# Mutating an antibody Fv against a bacterial FeoA-like domain

The target, a bacterial ferrous iron transporter FeoA-like domain-containing protein (residues unprefixed): MSKLSQLAVGQEAVIASIDATNVAAVRLMEMGMTPGCSVKMIGSAPFGDPLEVEIRGYHLSLRKTEADLVELVS

The starting Fv (heavy chain H: and light chain L:, each numbered sequentially): VH: EVQLVESGGGVVQPGGSLRLSCVASGFTSDVDVTNWVRQAPGKGLEWVAFVVNVGNIKYYAESVRGRFTISRDDSKNTVFLQMDSLRPEDTAIYYCAKPEPPPPGGSASVPLGHWGQGTLVTVSS VL: QSALTQPASVSGSPGQSITISCTGTTSDVGYDYYVSWYQQHPGKAPKAIIFDVSKRPSGISNRFSGSKFGNTASLTISGLQAEDEADYYCAASTDDRPALFGGGTKVTVL

Folding the sequences together gives this model.
């Protein structure tokens, strides 16, 4: 299983799960990041943080540590 | 447009139970997140509980863990807050609230943009 | 657990600008975290006026602006009007809580 933080720019994947034991997952889910959702890596700021992804037709900024909570379907 | 209506508030004795309902209408999203936020008389806002439909993931404030249970119905239009072992400090107006979707230009976070009118819970001897 | 620190009250005259502070720690208001602000008139539900530190939801006047420096977020209301008289709450996500609210600030228009 790979993590969202490891998705290469331009690649698309489906979210398999989110680490629900971490409270940061609440913010991600409020923004529409949920299992079964398609996500595309758009890019990152210098030094790799924050990341920008496209989900549900809009762009979200998230930190690399937050993207580490998101498992992708492999 | 999302509209939220809370119900089920009332007066109960300490140790009693109440079940609050939050009925949503105008729902158009596959992701359905609902929060309960309470406000004691003359006091500030306190987050209480959270549920999301996908995966049925739930969170509770430490002050209510083990006493309150958040749940959803099969229709996904109603969220409940079962409140057991009620204490005087649980006296508050209880709001259900839902996040706004991110704006078209994107964001790093979203606010709780949809709120009901609230339902009053009074716990007194 | 403590609320984010806000002044209990702030007042101003019509047309003036006022600023409400919201002070926390590096784990709630600091650089890596996002702040929102809510307005609440007596007897009404809260209404979101600022999110993502400085963004306004649709329909919110540009008289409301938000900023953050260090562990302090600020809400500024310019061109103060009578309808701005309300309670104002900041809120932040934390590492152990989806939302931590400030204690609230009562704004009085003189």
């Amino acid at each position: 299983m790979s993590k969202l933080s490891q998705l290469a720019v331009g690649q698309e994947a489906v979210i398999a799960s989110i680490d629900a034991t971490n409270v940061a997952a609440v913010r991600l889910m409020e923004m529409g990041m949920t299992p079964g959702c398609s996500v595309k890596m758009i890019g990152s700021a210098p030094f790799g943080d924050p990341l920008e992804v496209e989900i549900r037709g809009y762009h979200l900024s998230l930190r690399k540590t937050e993207a580490d909570l998101v498992e992708l379907v492999s | 447009e999302v509209q939220l209506v809370e119900s089920g508030g009332g007066v109960v004795q300490p140790g009693g139970s109440l079940r609050l309902s939050c009925v949503a209408s105008g729902f158009t999203s596959d992701v359905d997140v609902t929060n309960w936020v309470r406000q004691a008389p003359g006091k500030g806002l306190e987050w209480v509980a959270f549920v999301v439909n996908v995966g049925n993931i739930k969170y509770y404030a430490e002050s209510v863990r083990g006493r309150f249970t958040i749940s959803r119905d099969d229709s996904k239009n109603t969220v409940f807050l079962q409140m057991d072992s009620l204490r005087p400090e649980d006296t508050a107006i209880y709001y259900c609230a839902k996040p706004e979707p991110p704006p078209p230009g994107g964001s790093a976070s979203v606010p709780l943009g949809h709120w009901g009118q609230g339902t009053l819970v009074t716990v007194s001897s | 657990q403590s609320a984010l620190t806000q002044p209990a009250s702030v007042s101003g005259s019509p047309g003036q600008s006022i600023t409400i502070s919201c002070t926390g720690t590096t784990s709630d208001v600091g650089y890596d975290y996002y702040v929102s602000w809510y307005q609440q008139h007596p007897g009404k539900a809260p209404k979101a006026i600022i999110f993502d530190v400085s963004k306004r939801p649709s329909g919110i006047s540009n008289r409301f602006s938000g900023s953050k420096f260090g562990n302090t977020a600020s809400l500024t209301i310019s061109g103060l009007q009578a309808e701005d008289e309300a309670d104002y709450y900041c809120a932040a996500s934390t590492d152990d809580r989806p939302a931590l609210f400030g204690g609230g600030t009562k704004v009085t228009v003189l």

Nothing was tested in the laboratory; all structures and effects on binding are model predictions.

## Trial 1

H:P99→V changed a CDR-H3 proline lying against E30 on the target's helix, and L:Y34→F removed the hydroxyl from a CDR-L1 ring resting on R27. The pair was predicted to diminish binding, so the start remained the working design.

Both replacements kept those contacts, but hydrogen bonds elsewhere disappeared, from H:N35 to E30 and between the backbones of H:S107 and S61. Losing the proline may have shifted CDR-H3, though neither mutation was tried alone.

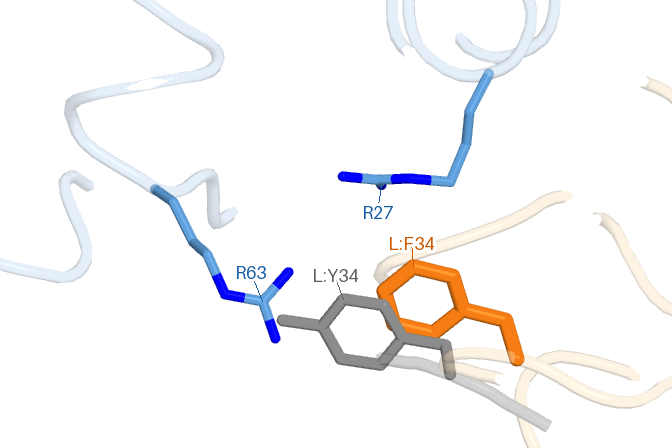
L:Y34→F near R27 and R63, with the old side chain gray, the new one orange and target residues blue. Each close-up shows one of several predicted models, with close polar atoms joined by dashes; the discussion ignores those that don't recur across predictions.

## Trial 2

H:Y59→L replaced a CDR-H2 tyrosine that hydrogen-bonded to the backbone of A20 and N22 and covered V23 and V26. H:S109→L altered a CDR-H3 residue grazing R27 and M31, and L:D95→N neutralized a CDR-L3 residue at the edge of V23. The calculation strongly disfavored the combination.

No reliable binding mode emerged. Leucine cannot make the tyrosine's hydrogen bonds, a plausible cost, although the other mutations may have contributed.

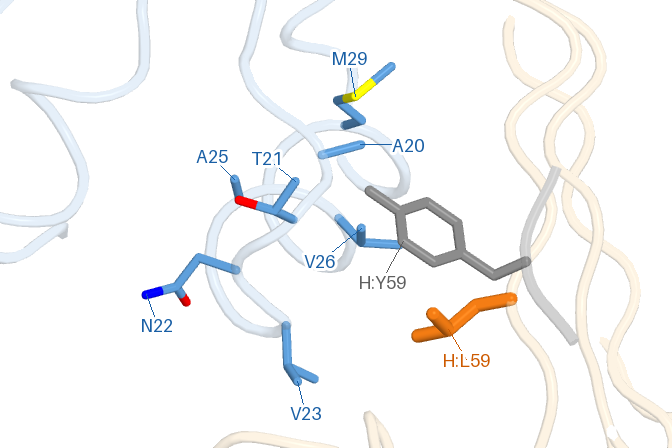
H:Y59→L with target residues A20, N22, V23 and V26.

## Trial 3

L:D32→S removed a CDR-L1 charge only marginally in contact with R63, while L:P98→F replaced the CDR-L3 proline seated against V23 and V26. This variant was expected to hurt binding severely and was dropped.

The model could not place it with confidence. A large aromatic ring may fit poorly where a compact proline both shaped the loop and met the helix.

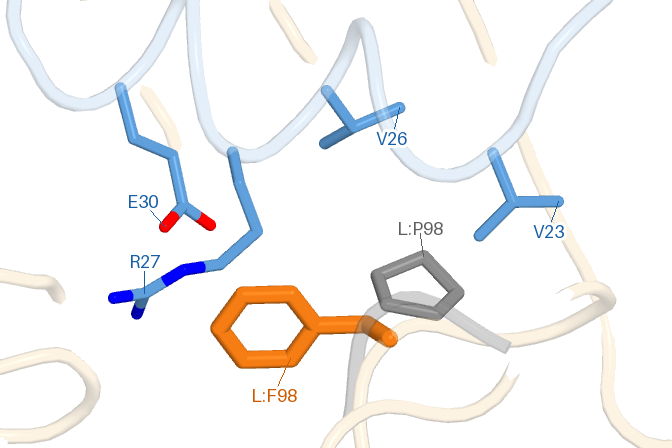
L:P98→F beside V23, V26, R27 and E30.

## Trial 4

H:F50→K put a positive charge in CDR-H2, where phenylalanine had contacted V26, M29 and E30. H:A108→D changed a CDR-H3 residue whose backbone hydrogen-bonded to R27, and L:Y31→F changed a CDR-L1 residue with no lasting target contact. Together they were predicted to boost binding, and the variant became the working design.

H:K50 formed a salt bridge with E30 while still touching V26. H:D108 kept the R27 bond, settled against S61 and hydrogen-bonded to its backbone; L:F31 made no steady contact. The new polar pairings probably outweighed the contacts lost from H:V31 to T34 and R56 and from H:V33 to E30, but their individual shares are unknown.

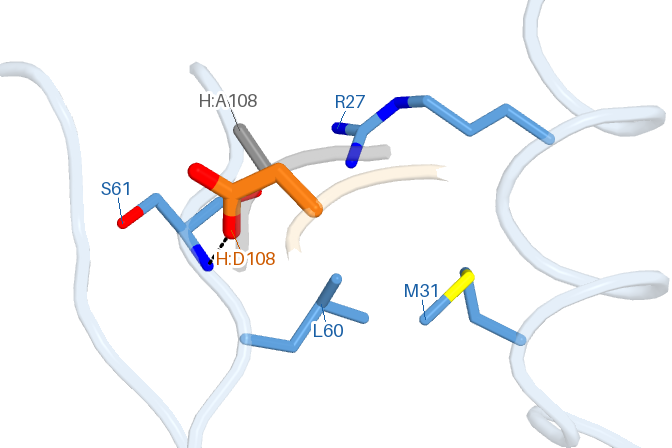
H:A108→D among R27, M31, L60 and S61.

## Trial 5

H:V52→R introduced a long, charged side chain where CDR-H2 met M29. H:Y59→F removed the hydroxyl from the tyrosine, which now bonded to the A20 backbone and lay on V26. The result was far inferior to the working design by the score.

Its placement on the target was uncertain. Arginine may be a poor partner for the nonpolar M29, and phenylalanine cannot supply the hydrogen bond; either could account for the decline.

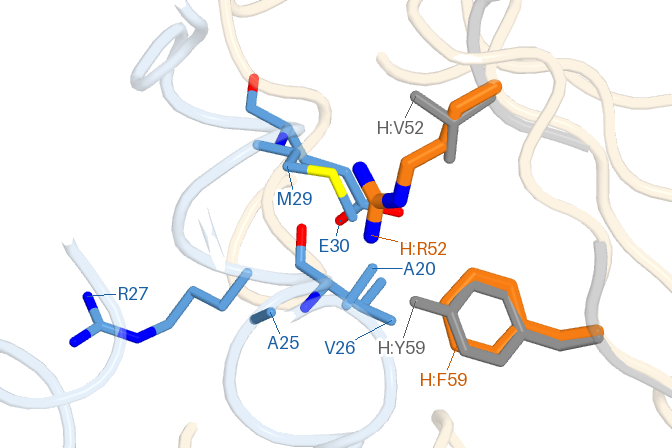
H:Y59→F and H:V52→R overlaid on the earlier design's pose, near A20, V26, M29 and E30.

## Trial 6

Both H:G106→E and H:S109→N lay in CDR-H3, where the glycine had brushed Y58 and the serine had brushed R27 and M31. The variant was predicted to bind much more weakly and was set aside.

No dependable complex was obtained. Such faint original contacts do not explain the loss, though the loop may need small residues here to adopt its shape.

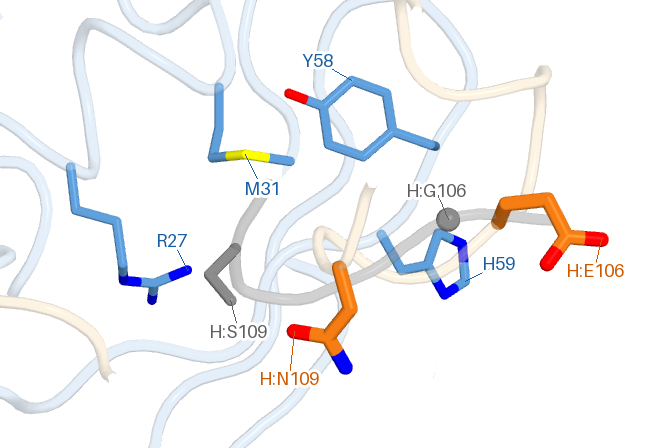
H:S109→N and H:G106→E with R27, M31, Y58 and H59.

## Trial 7

H:V54→D placed an acid at the CDR-H2 position leaning on T34 in a target loop. H:S109→K lengthened and charged the serine bordering R27 and M31. The calculation disfavored this pair heavily.

The model settled on no convincing arrangement. Aspartate would give up a nonpolar contact, and lysine could bring positive charge near R27, but both explanations are conjecture.

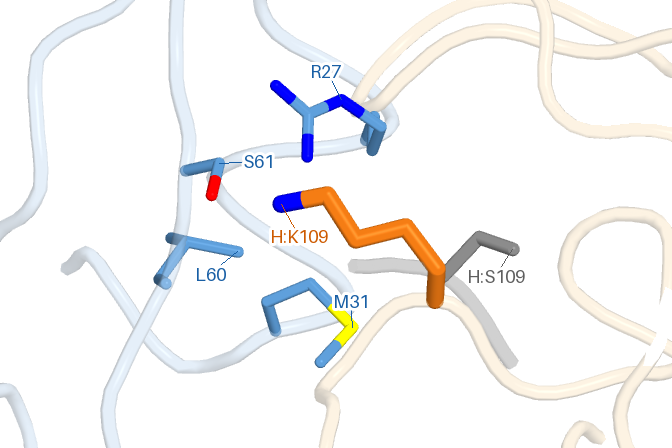
H:S109→K superimposed on the earlier design's pose, with R27, M31, L60 and S61.

## Trial 8

In CDR-H2, H:I57→L reshaped a side chain touching A20 and M29, and H:Y59→V shortened the tyrosine spanning V26 and the A20 backbone. These mutations were expected to hurt binding and were not kept.

H:L57 retained M29 but exchanged A20 for V26, while H:V59 scarcely reached V26 and made no hydrogen bond. H:V33 regained contact with E30. Losing both holds on A20 probably mattered more than those gains.

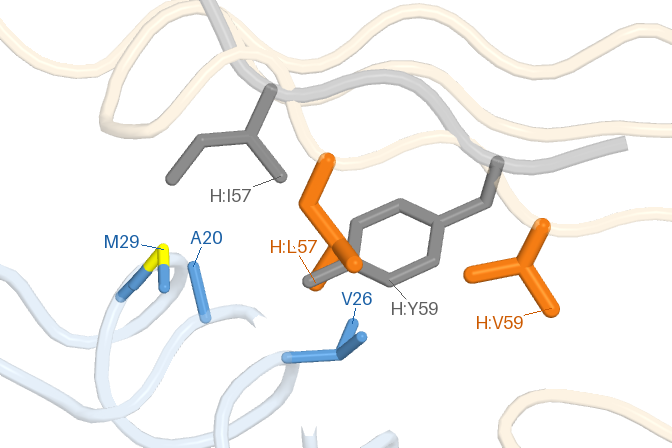
H:I57→L and H:Y59→V facing A20, V26 and M29.

## Trial 9

H:G106→N, H:S107→A and H:S109→D altered CDR-H3 residues that only skimmed the target: H:G106 at Y58, H:S107 at M31, H59 and L60, and H:S109 at R27 and M31. A large drop in binding was predicted, leaving the working design unchanged.

Contacts nevertheless appeared. H:N106 lay against H59, the backbones of H:A107 and H:G105 bonded to that of H59, H:V31 met T34, and H:V33 met E30. However, H:D109 sat close to the likewise negative E30, and that repulsion may have overridden the additions.

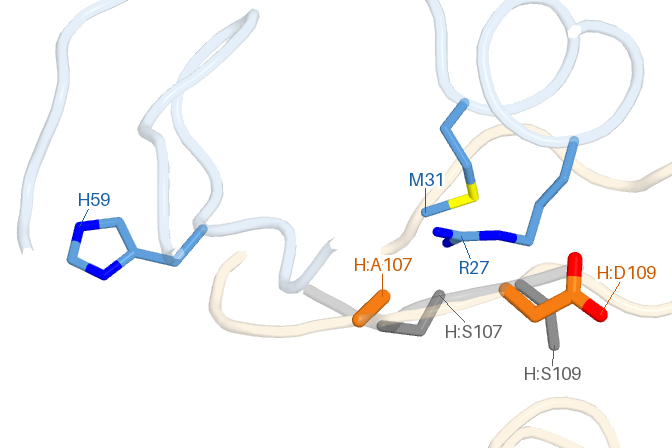
H:S107→A and H:S109→D near R27, M31 and H59.

## Trial 10

H:D108→L replaced the aspartate that engaged S61 and, through its own backbone, R27. L:Y34→F changed the tyrosine that by now hydrogen-bonded to R27 as well as resting on it. By the score, this variant was greatly inferior.

It had no trustworthy bound position. Both mutations removed side-chain hydrogen-bonding groups, suggesting that nonpolar contact alone does not satisfy the region around R27 and S61.

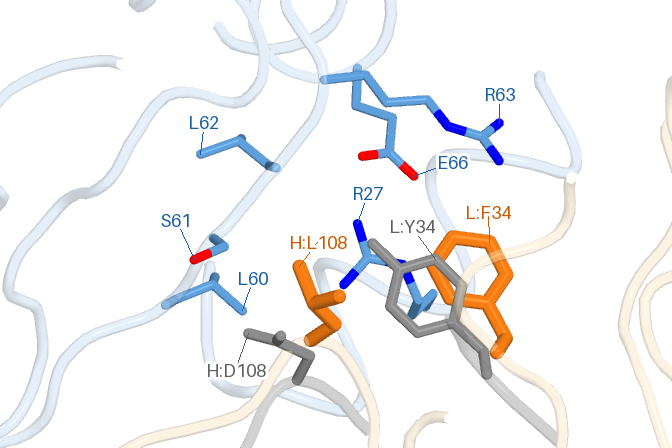
H:D108→L and L:Y34→F with R27, L60, S61 and R63.

## Trial 11

H:S109→A trimmed the serine at the margin of R27 and M31, and L:Y34→D exchanged the tyrosine bonded to R27 for a short acid. The pair was predicted to diminish binding sharply and was discarded.

The docking was unreliable. Aspartate might seem a natural partner for arginine, but it lacks the tyrosine's reach and flat surface. The missing serine hydroxyl could also have mattered.

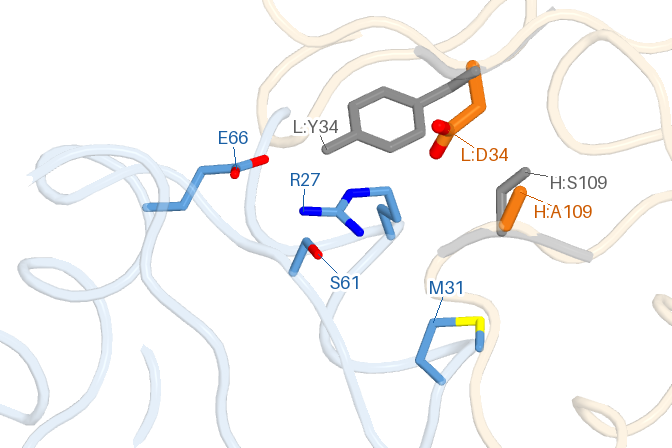
L:Y34→D and H:S109→A laid onto the earlier design's pose, around R27, M31, S61 and E66.

## Trial 12

L:D32→V removed an aspartate that formed a salt bridge with R63 in the working design. L:R97→Y replaced a CDR-L3 arginine lightly touching V23. The calculation favored the variant, which became the new working design.

L:V32 had no persistent target contact, and L:Y97 still only grazed V23, so the contacts do not explain the gain. The L:D32 salt bridge appeared dispensable here, which also makes L:P98→F the likelier liability in trial 3.

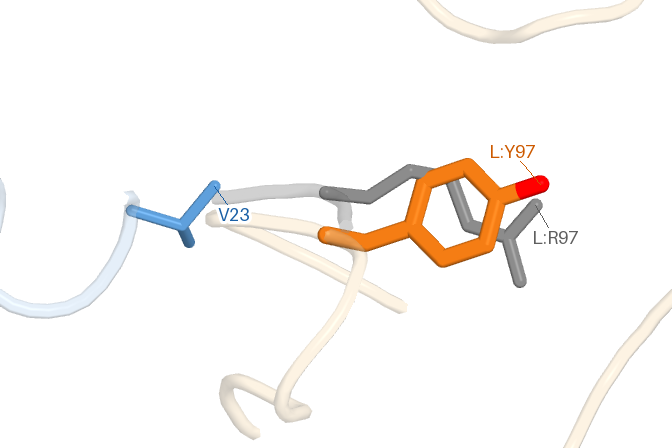
L:R97→Y next to V23.

## Trial 13

H:V52→L enlarged the nonpolar side chain against M29. H:P99→R replaced the CDR-H3 proline, which no longer contacted the target consistently. This variant was predicted to bind more tightly and took over as the working design.

H:L52 stayed on M29, while H:R99 lay along E30 and hydrogen-bonded to its backbone. Arginine has the reach and hydrogen-bond donors that valine lacked in trial 1, and leucine preserves the nonpolar character that arginine gave up in trial 5. Either or both may have helped.

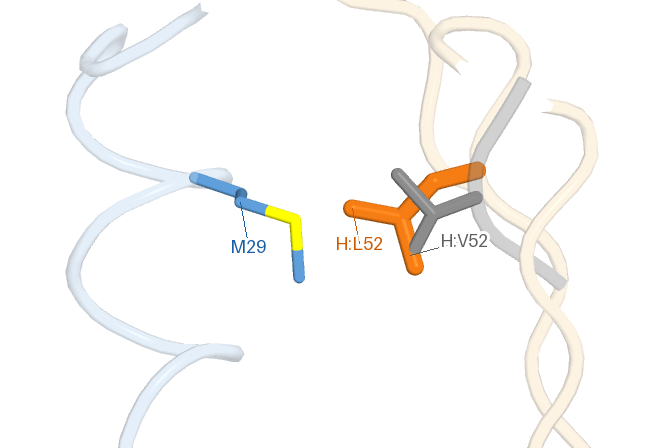
H:V52→L against M29.

## Trial 14

H:V31→T added a hydroxyl to a CDR-H1 residue loosely bordering M29, E30, G32, T34 and R56. H:G106→A added a methyl group to the glycine near Y58. The pair was expected to hurt binding considerably and was not adopted.

The model found no assured way to dock it, which these light contacts do not explain. As in trials 6 and 9, replacing the glycine may have restricted a backbone conformation that CDR-H3 needs.

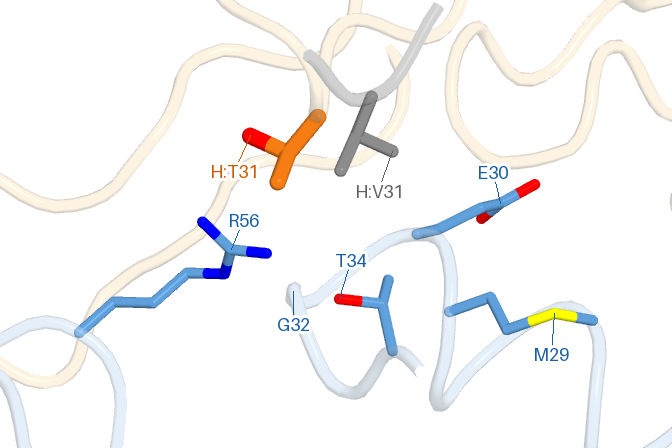
H:V31→T surrounded by M29, E30, G32, T34 and R56.

## Trial 15

H:V54→T made the side chain against T34 more polar without much changing its size, and H:S109→A removed the hydroxyl from a serine now just brushing M31. Binding was predicted to be far weaker, so the working design stood.

The bound arrangement was again uncertain. H:V54 may need to stay nonpolar, but both of its replacements came with an H:S109 mutation, so the causes cannot be separated.

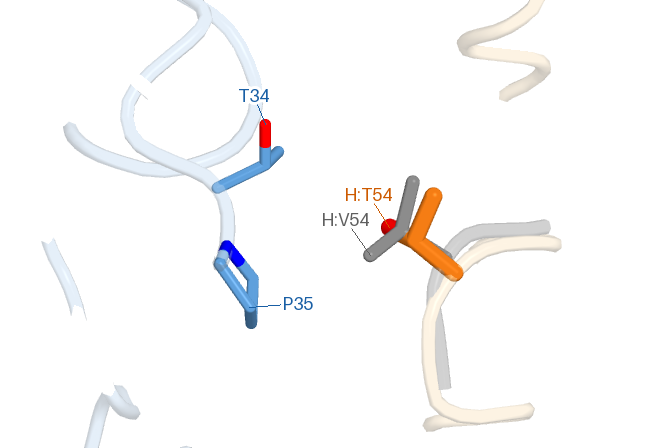
H:V54→T overlaid on the earlier design's pose, beside T34 and P35.

## What the predictions favor against this target

The best design came from trial 13 and combined H:F50→K, H:V52→L, H:P99→R, H:A108→D, L:Y31→F, L:D32→V and L:R97→Y. It was far superior to the start by the score, with a confidently modelled interface.

Its sequence: VH: EVQLVESGGGVVQPGGSLRLSCVASGFTSDVDVTNWVRQAPGKGLEWVAKVLNVGNIKYYAESVRGRFTISRDDSKNTVFLQMDSLRPEDTAIYYCAKREPPPPGGSDSVPLGHWGQGTLVTVSS VL: QSALTQPASVSGSPGQSITISCTGTTSDVGFVYYVSWYQQHPGKAPKAIIFDVSKRPSGISNRFSGSKFGNTASLTISGLQAEDEADYYCAASTDDYPALFGGGTKVTVL

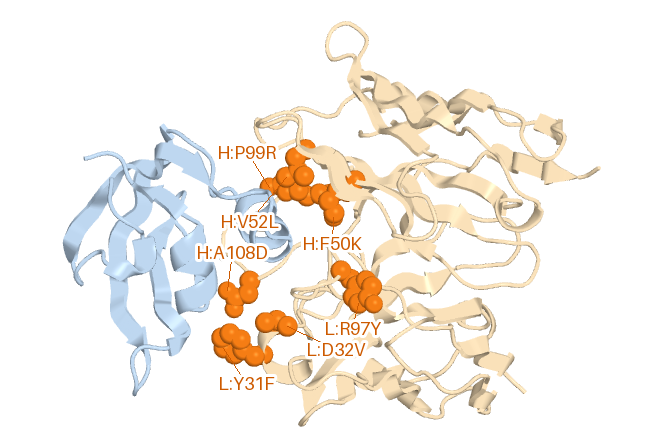
The whole final complex, with the target pale blue, the binder pale orange and side chains that differ from the start as orange spheres.

The predictions favored a binder centered on the helical stretch from V23 to M31. At E30, they favored long, basic side chains: H:K50 for the carboxylate and H:R99 for the backbone, with H:V33 alongside. The surrounding surface suited nonpolar partners, with H:L52 and H:I57 on M29, H:P102 and H:V110 on M31, L:P98 on V23 and H:V54 on the nearby T34.

Polar groups held the edges. The preferred residues were tyrosine at H:Y59, covering V26 and bonding to the A20 backbone, tyrosine at L:Y34 against R27, and aspartate at H:D108, linking R27 and S61. The final model also showed salt bridges from H:D30 to R56 and from L:D95 to R63, whose value was not separately tested.

The calculations argued against an acid near E30, polar or charged replacements for the nonpolar residues facing M29 and T34, bulk at L:P98, and loss of either tyrosine. Every variant altering H:G106 or H:S109 was also strongly disfavored, despite their slight contacts, so both are best left as they are. Because mutations always came in groups, these preferences for individual positions remain inferences.